The target was a bacterial CENP-V/GFA domain-containing protein.

Target sequence: MELKCHCGNVSLELSSIPEEVGECNCSICRRYAAAWAYFSTEQVTINFNEKTEFYCWGDKEVEFHRCNLCGCLTHYITTEKCSEDILAINMRMAENEVLSSIPVRKINGASR

Starting minibinder sequence: GLEDFMVEGFLRAHNAPTREERKAEMARLVRELKAAGLTSKQIFLSREALRRAGRIPNDFHIN

The two are predicted to dock like this:
């Protein structure tokens, strides 16, 4: 499946529709209203005409990437400071019918 | 075996009382799994399989 930011600058290619999406209640995820599908970085191809911008703070373990043109939150990646190698795709970029068909997993990130 | 070792490690990290202790437990586990020959992709896929199988909590999270 292919996901694009609103303006089309950033596209992400997934091999299949995710079987679930995670909704995390931590401070940053709550503000983004993101719906995360989690992958190893090798499982996703990311293309862009203009490089994404990102937000990274605190322990600097995670970079939250957005289209530098339209501002859509597209994905986050873990940095070398994080022990795991994770790529999370914001499924809010999917068509409404597709996203609504995917089971939601609630993640209690706020308690961490 | 390896599966039980992974489950125990993920549970230690998940149940750690502070964010800093959780990070340390995850770093230790990942280091041990890599020393045993697993790649980052294999570790991620194994964790997701264990979570979906109910061997670790469904709300398991890296941060």
């Amino acid at each position: 499946m292919e996901l694009k930011c609103h303006c089309g600058n950033v596209s992400l290619e997934l091999s299949s529709i995710p079987e679930e999406v995670g909704e995390c209640n931590c401070s940053i995820c709550r503000r983004y209203a993101a719906a995360w599908a989690y992958f190893s970085t090798e499982q996703v191809t990311i293309n862009f005409n203009e490089k994404t911008e990102f937000y990274c703070w605190g322990d600097k373990e995670v970079e939250f990437h957005r289209c530098n043109l339209c501002g859509c939150l597209t994905h986050y990646i873990t940095t070398e400071k994080c022990s795991e190698d994770i790529l999370a795709i914001n499924m809010r970029m999917a068509e409404n019918e597709v996203l609504s068909s995917i089971p939601v997993r609630k993640i209690n990130g706020a308690s961490r | 075996g390896l599966e039980d070792f992974m489950v125990e490690g993920f549970l230690r990290a998940h149940n750690a009382p502070t964010r800093e202790e959780r990070k340390a437990e995850m770093a230790r586990l990942v280091r041990e799994l890599k020393a045993a020959g697993l790649t980052s992709k294999q570790i991620f896929l194994s964790r997701e399989a264990l979570r979906r199988a109910g061997r670790i909590p469904n709300d398991f999270h890296i941060n």

Nothing here was measured: every structure and every effect on binding is a computed prediction.

The predicted effect of H14E/F44L on binding was detrimental, so the starting design remained the baseline. In binder helix 1, Glu14 replaced the histidine's hydrogen bond to target Arg112 with a salt bridge. In helix 3, Phe44 had rested against target Tyr38, Phe39, Ser40 and Ile86, and the smaller leucine lost Tyr38 and Ile86. Reduced hydrophobic packing may have outweighed the new charge pair, although contacts in the binder's C-terminal loop also changed.

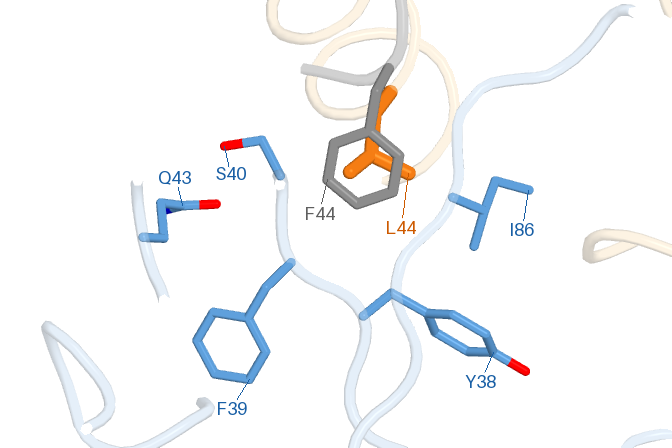
F44L, with the old side chain in gray, the new one in orange, and target Tyr38, Phe39, Ser40 and Ile86 in blue. Throughout, dashed lines are the polar contacts of just the one model drawn; the description keeps to bonds found in a majority of the models.

Once K23A/R51K was introduced, the design was predicted to bind far more weakly, and the baseline stood. Binder Lys23 in helix 2 had formed a salt bridge with target Asp59, and binder Arg51 in helix 3 another with target Glu20. Alanine removes the charge, while lysine keeps it with less reach than arginine. The mutant could not be placed reliably on the target, leaving its contacts unknown.

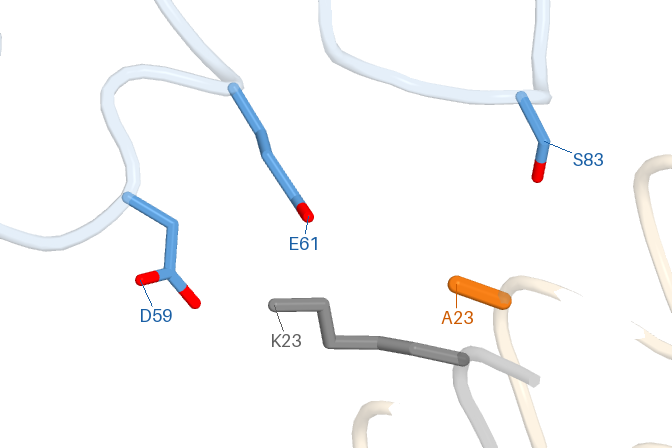
K23A beside target Asp59, Glu61 and Ser83.

In the K23E/N63Y mutant, predicted recognition of the target was better, and it became the baseline. At the binder's C-terminus, Asn63 had only grazed the target. Tyr63 lay against target Cys26, Ile28, Cys29, Trp57, Val62, Phe64 and Tyr76, with backbone hydrogen bonds to Tyr38 and Tyr76. An aromatic ring suits such a nonpolar surface and plausibly helped. However, binder Glu23 also traded the salt bridge to target Asp59 for hydrogen bonds to target Ser83, so neither mutation can take sole credit.

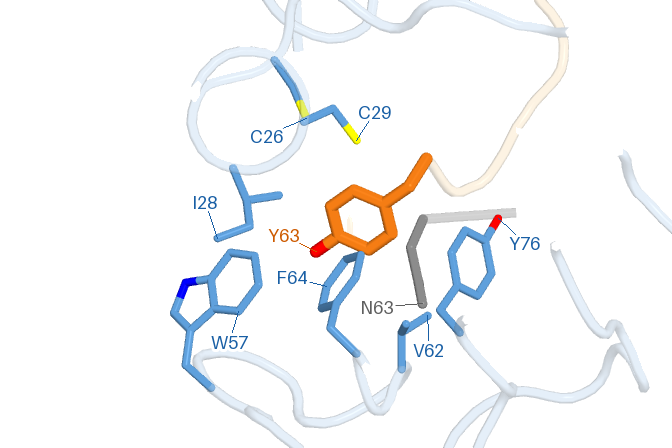
N63Y among target Cys26, Ile28, Trp57, Val62, Phe64 and Tyr76, with the old binder laid onto the new pose.

H14F/E23K/I62P had a detrimental effect on modelled binding and was not kept. Binder Phe14 lost the hydrogen bond to target Arg112 and found no stable partner. Lys23 regained target Asp59 at the expense of the hydrogen bonds to target Ser83. In the binder loop, Pro62 settled against target Glu84 and Ile86, which isoleucine had only brushed, while binder Phe44 lost Ile86. The losses may together have exceeded the gains.

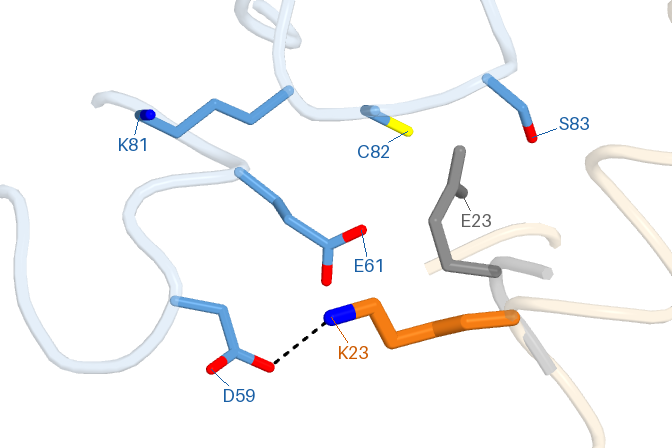
E23K with target Asp59, Glu61, Cys82 and Ser83.

With F44K/R47Y/Y63N in place, the design became a far weaker predicted binder and was discarded. No dependable bound structure emerged, so only the old contacts offer clues. Binder Lys44 put a charge where phenylalanine had covered a largely hydrophobic patch, Tyr47 in helix 3 removed the charge that had paired with target Glu84, and Asn63 gave up the terminal ring. Any of these could have been costly.

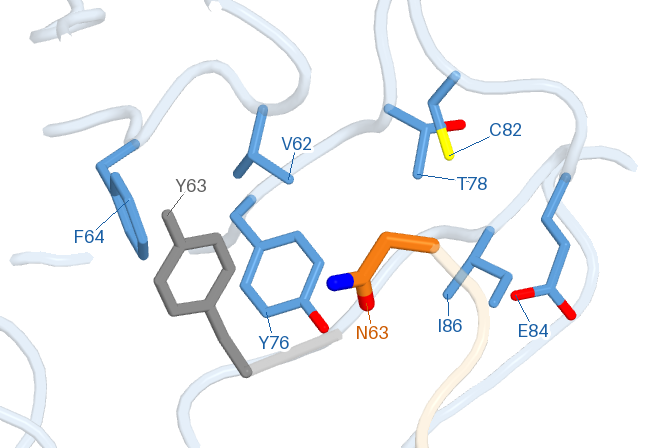
Y63N near target Val62, Phe64 and Tyr76, with the mutant laid onto the earlier design's pose.

In the E23D/M26V mutant, computed recognition was far poorer, and the baseline was unchanged. Both mutations shortened side chains in binder helix 2, where Glu23 had hydrogen-bonded to target Ser83 and Met26 had leaned on target Glu84. Even a conservative substitution can leave a partner out of reach, though the binding mode was too uncertain to confirm that here.

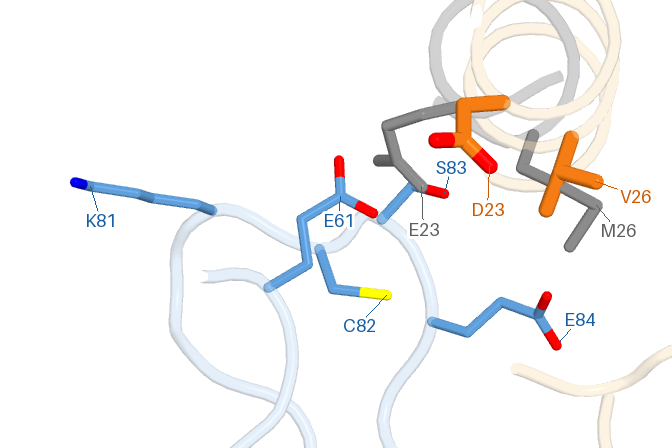
E23D/M26V alongside target Glu61, Cys82, Ser83 and Glu84.

The effect of V30T/D59N/H61Q on binding was predicted to be strongly detrimental, and the mutant was dropped. Binder Val30 in helix 2 had touched target Ser83. In the binder loop, Asp59 and His61 had both met target Ile107, and the histidine also reached target Tyr38. The replacements were similar in size but altered polarity, charge or shape. Without a reliable model of the complex, the contacts did not explain so large a loss.

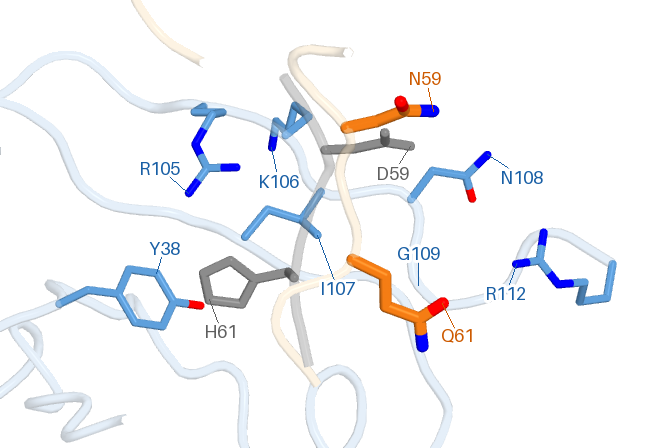
D59N/H61Q with target Tyr38, Arg105, Ile107 and Arg112.

Once K41L/F44L/R51T was introduced, expected binding became far weaker, so the baseline stayed. Along binder helix 3, Lys41 had lain against target Ser40 and Glu42, Phe44 had covered the patch around target Tyr38, and Arg51 had paired with target Glu20. The mutant had no convincing placement. Removing an aromatic ring together with positive charges near acidic residues probably left this helix with too little to hold it on the target.

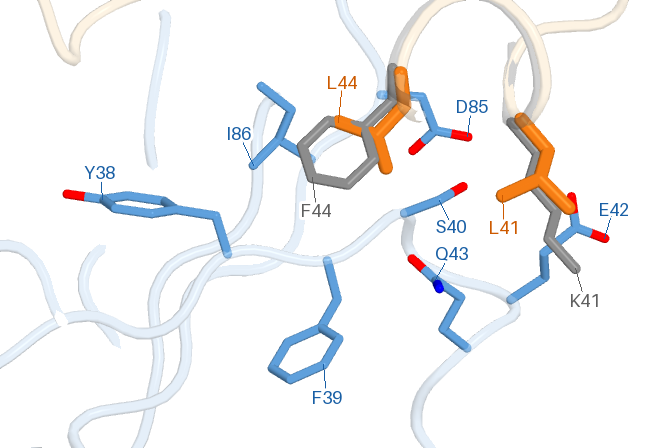
K41L/F44L near target Tyr38, Phe39, Ser40 and Glu42, with the mutant laid onto the earlier design's pose.

For R19Y/D59Q, predicted recognition of the target was far poorer, and neither mutation was retained. Binder Arg19 in helix 2 had only skimmed target Asp59 and Glu61, while the binder's own Asp59 had rested on target Ile107. Losing a positive charge near an acidic patch may have mattered, but these light contacts explain little, and the mutant's position on the target was unresolved.

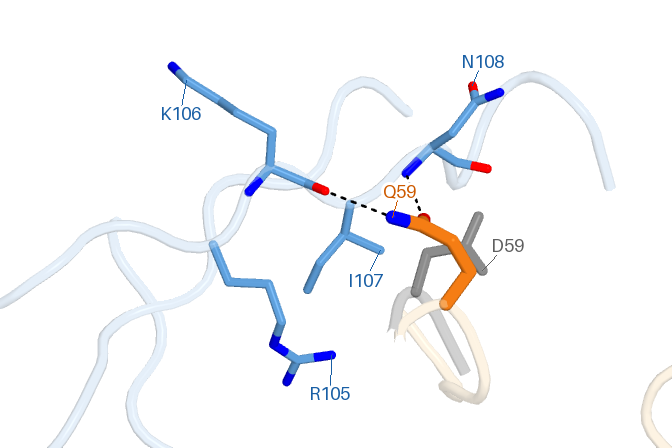
D59Q beside target Arg105, Lys106, Ile107 and Asn108.

The modelled effect of H61L/Y63N on binding was strongly unfavorable, leaving the baseline in place. Binder His61 had contacted target Tyr38 and Ile107, whereas leucine met target Arg112 instead. Of the broad target surface that binder Tyr63 had covered, asparagine kept only Val62, and the backbone hydrogen bonds disappeared. This fitted a role for the tyrosine as an anchor, although the two mutations were not separated.

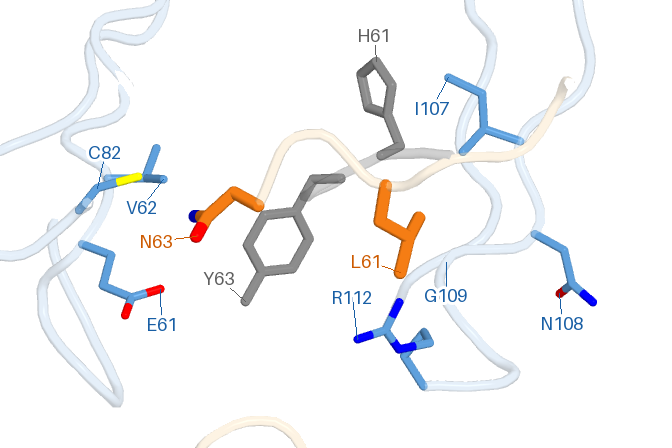
H61L/Y63N with target Val62, Ile107 and Arg112, the old binder laid onto the new pose.

After E23K/M26S/K41Q, the design was a far weaker binder by prediction and was set aside. Binder Lys23 exchanged hydrogen bonds to target Ser83 for salt bridges with target Asp59 and Glu61, and Gln41 added hydrogen bonds to its existing neighbors, target Ser40 and Glu42. However, the small Ser26 lost methionine's contact with target Glu84, and the binder loop lost packing against target Tyr38, Cys26 and Ile28. New polar bonds, which must compete with water, apparently did not repay the lost packing.

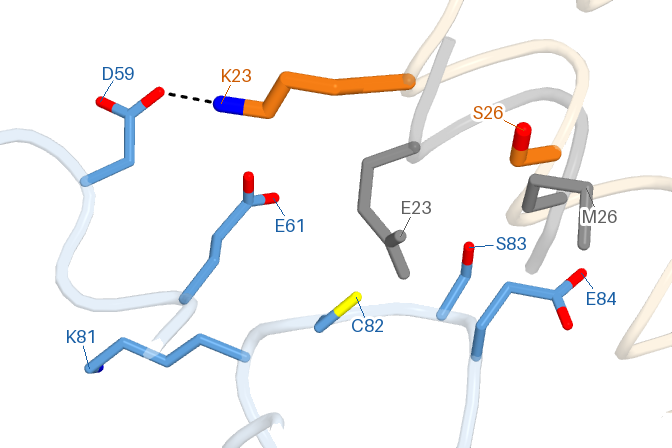
E23K/M26S near target Asp59, Glu61, Ser83 and Glu84.

In the M6Q/H14F/R47K mutant, recognition was predicted to be better, and all three mutations entered the baseline. Binder Lys47 preserved arginine's salt bridge with target Glu84. Position 6 in helix 1 had no lasting target contact before or after. Binder Phe14 again gave up the hydrogen bond to target Arg112, and Tyr63 lost its backbone hydrogen bond to target Tyr76. These contacts did not account for the gain, but they suggested that the His14 bond was dispensable.

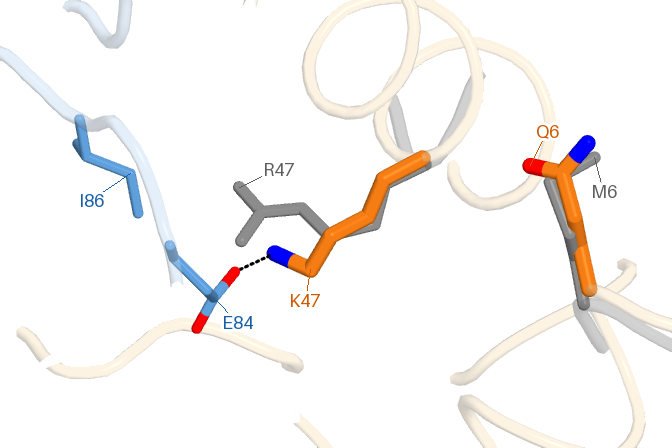
M6Q/R47K with target Glu84 and Ile86.

The computed effect of N58F/H61V on binding was strongly detrimental, and the pair was rejected. In the binder loop, Asn58 had made a backbone hydrogen bond to target Arg105. In this baseline, binder His61 had touched target Tyr38 and hydrogen-bonded to target Arg105 and Arg112. Nonpolar replacements may have disturbed this polar network or the loop's shape, but no trustworthy structure was available to show how.

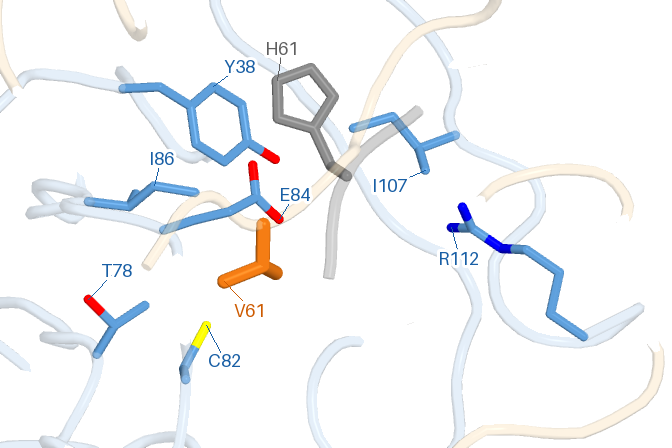
H61V near target Tyr38, Ile107 and Arg112, with the mutant laid onto the earlier design's pose.

Once E23K/R52K/I62P was introduced, the design became a tighter predicted binder and the new baseline. Binder Lys23 left target Ser83 to bridge target Asp59 and Glu61, replacing a like-charge encounter with attraction. In helix 3, Lys52 paired with target Glu19, where arginine had paired with target Glu20. Pro62 replaced a loosely engaged isoleucine and sat against target Tyr38 and Ile107, while binder Asp59 gained a backbone-to-backbone hydrogen bond with target Asn108.

Proline restricts the backbone and may have steadied the loop. Yet E23K and I62P had both appeared in an earlier losing mutant, where the proline met different target residues, so their value probably depended on the rest of the sequence.

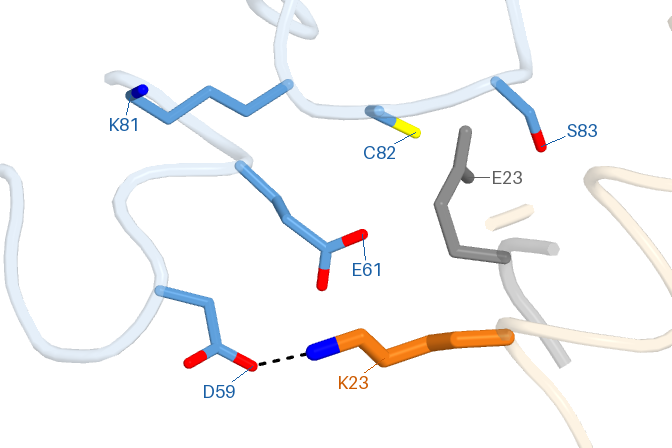
E23K beside target Asp59, Glu61, Cys82 and Ser83.

In the S40Y/F44M mutant, modelled recognition was far poorer, so the baseline held. Binder Ser40 in helix 3 had sat against target Asp85, where a tyrosine may have been too bulky. Methionine kept position 44 hydrophobic but lacked the flat ring that had met target Tyr38 and Phe39. Both explanations are tentative, since the mutant found no well-defined orientation.

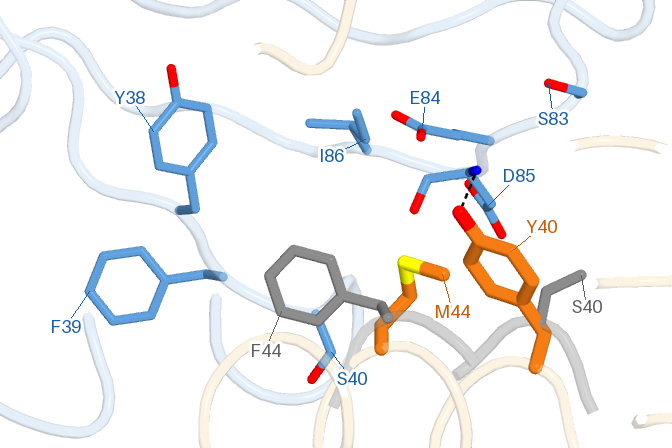
S40Y/F44M with target Tyr38, Phe39, Asp85 and Ile86.

The predicted effect of K23R/P62F/Y63N on binding was detrimental, and it was not carried forward. Binder Arg23 kept the salt bridges to target Asp59 and Glu61. Asn63 lost the tyrosine's contacts, by then target Val62, Tyr76 and Cys82, while binder Phe62 left the proline's site for target Val62, Tyr76, Thr78 and Ile86. The new ring may have partly stood in for the missing tyrosine, but the loop also lost its backbone bond to target Asn108.

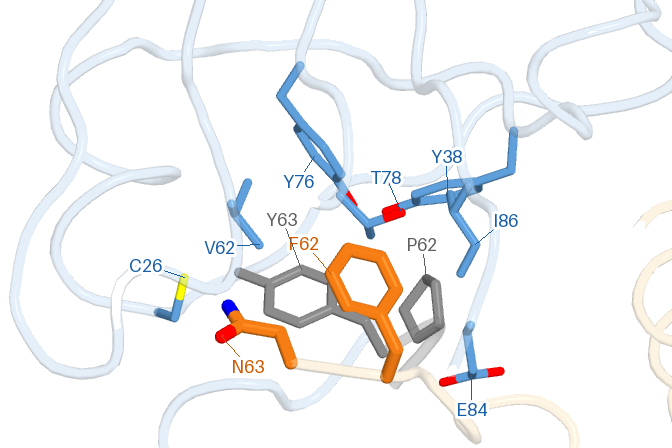
P62F/Y63N among target Tyr38, Val62, Tyr76, Thr78 and Ile86.

With N58W/Y63L introduced, the design was expected to bind far more weakly and was passed over. Binder Trp58 spread across target Tyr38, Arg105 and Ile107 but lacked asparagine's backbone hydrogen bond to Arg105. Leu63 left the tyrosine's site and only brushed target Ile28 and Trp57. The binder shifted on the target and lost its bond to target Asn108, suggesting that hydrophobicity alone could not replace the loop's fit.

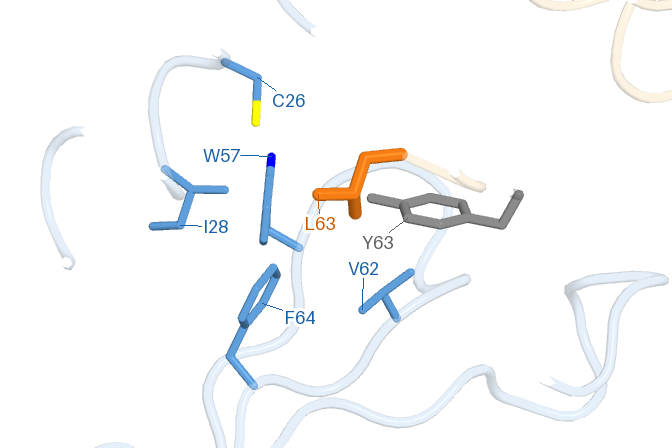
Y63L near target Ile28, Trp57 and Val62, with the old binder laid onto the new pose.

In the E48R/H61R mutant, predicted recognition was far poorer, and the baseline was retained. Binder Glu48 in helix 3 had sat near the like-charged target Glu20, but arginine formed no salt bridge there and merely grazed target Tyr38. Binder Arg61 lay against target Gly109 and Arg112, losing histidine's contact with Ile107 and its hydrogen bond to Arg112. The backbone bond to target Asn108 also went, so disruption of the loop may have outweighed any relief of repulsion.

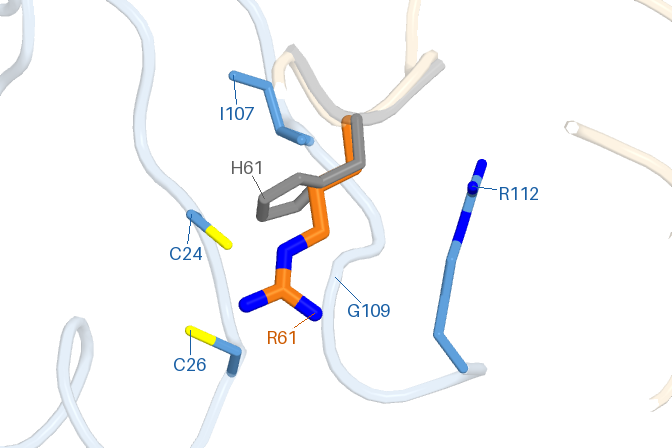
H61R beside target Ile107, Gly109 and Arg112.

The effect of S40P/F44Y on computed binding was strongly detrimental, and the mutant was not adopted. Proline can distort a helix, and it replaced the binder serine that had touched target Asp85. Tyr44 kept the ring but added a hydroxyl, which may have been costly to bury near target Phe39 and Ile86. The complex was too uncertain to distinguish these possibilities.

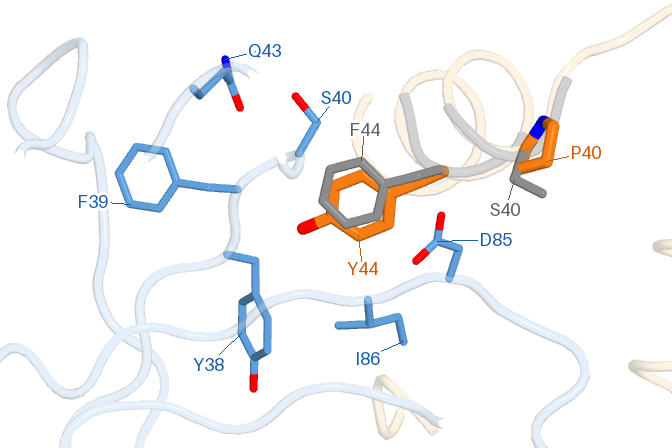
S40P/F44Y with target Tyr38, Phe39, Asp85 and Ile86.

The best design overall carried M6Q/H14F/R47K/R52K/I62P/N63Y, with position 23 back at its original lysine. It was predicted to bind far better than the starting design, and its interface was modelled with confidence.

Final sequence: GLEDFQVEGFLRAFNAPTREERKAEMARLVRELKAAGLTSKQIFLSKEALRKAGRIPNDFHPY

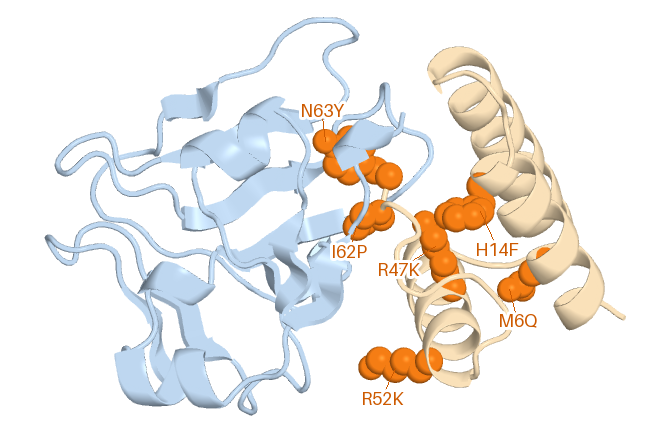
The final complex, with the target in pale blue, the binder in pale orange and side chains that differ from the start as orange spheres.

Taken together, the predictions favored a binder with two aromatic anchors: Phe44 against target Tyr38, Phe39 and Ile86, and Tyr63 against target Val62, Tyr76 and Cys82. Around these, they favored positive side chains facing the target's acidic residues, with binder Arg19 and Lys23 at target Asp59 and Glu61, Lys47 at target Glu84, and Arg51 and Lys52 at target Glu20 and Glu19. The preferred binder loop held Asn58, Asp59, His61 and Pro62 along the target stretch from Arg105 to Arg112, combining hydrogen bonds with packing around target Ile107. A long Met26 and a small Ser40 on the binder added contacts with target Glu84 and Asp85.

Because mutations always came in groups, the preference at any one position remains an inference. With that caution, the predictions argued against replacing binder Phe44 or Tyr63, even with other hydrophobic residues, against shortening Met26 or Arg51, and against altering Ser40, Lys41, Asn58, Asp59 or His61.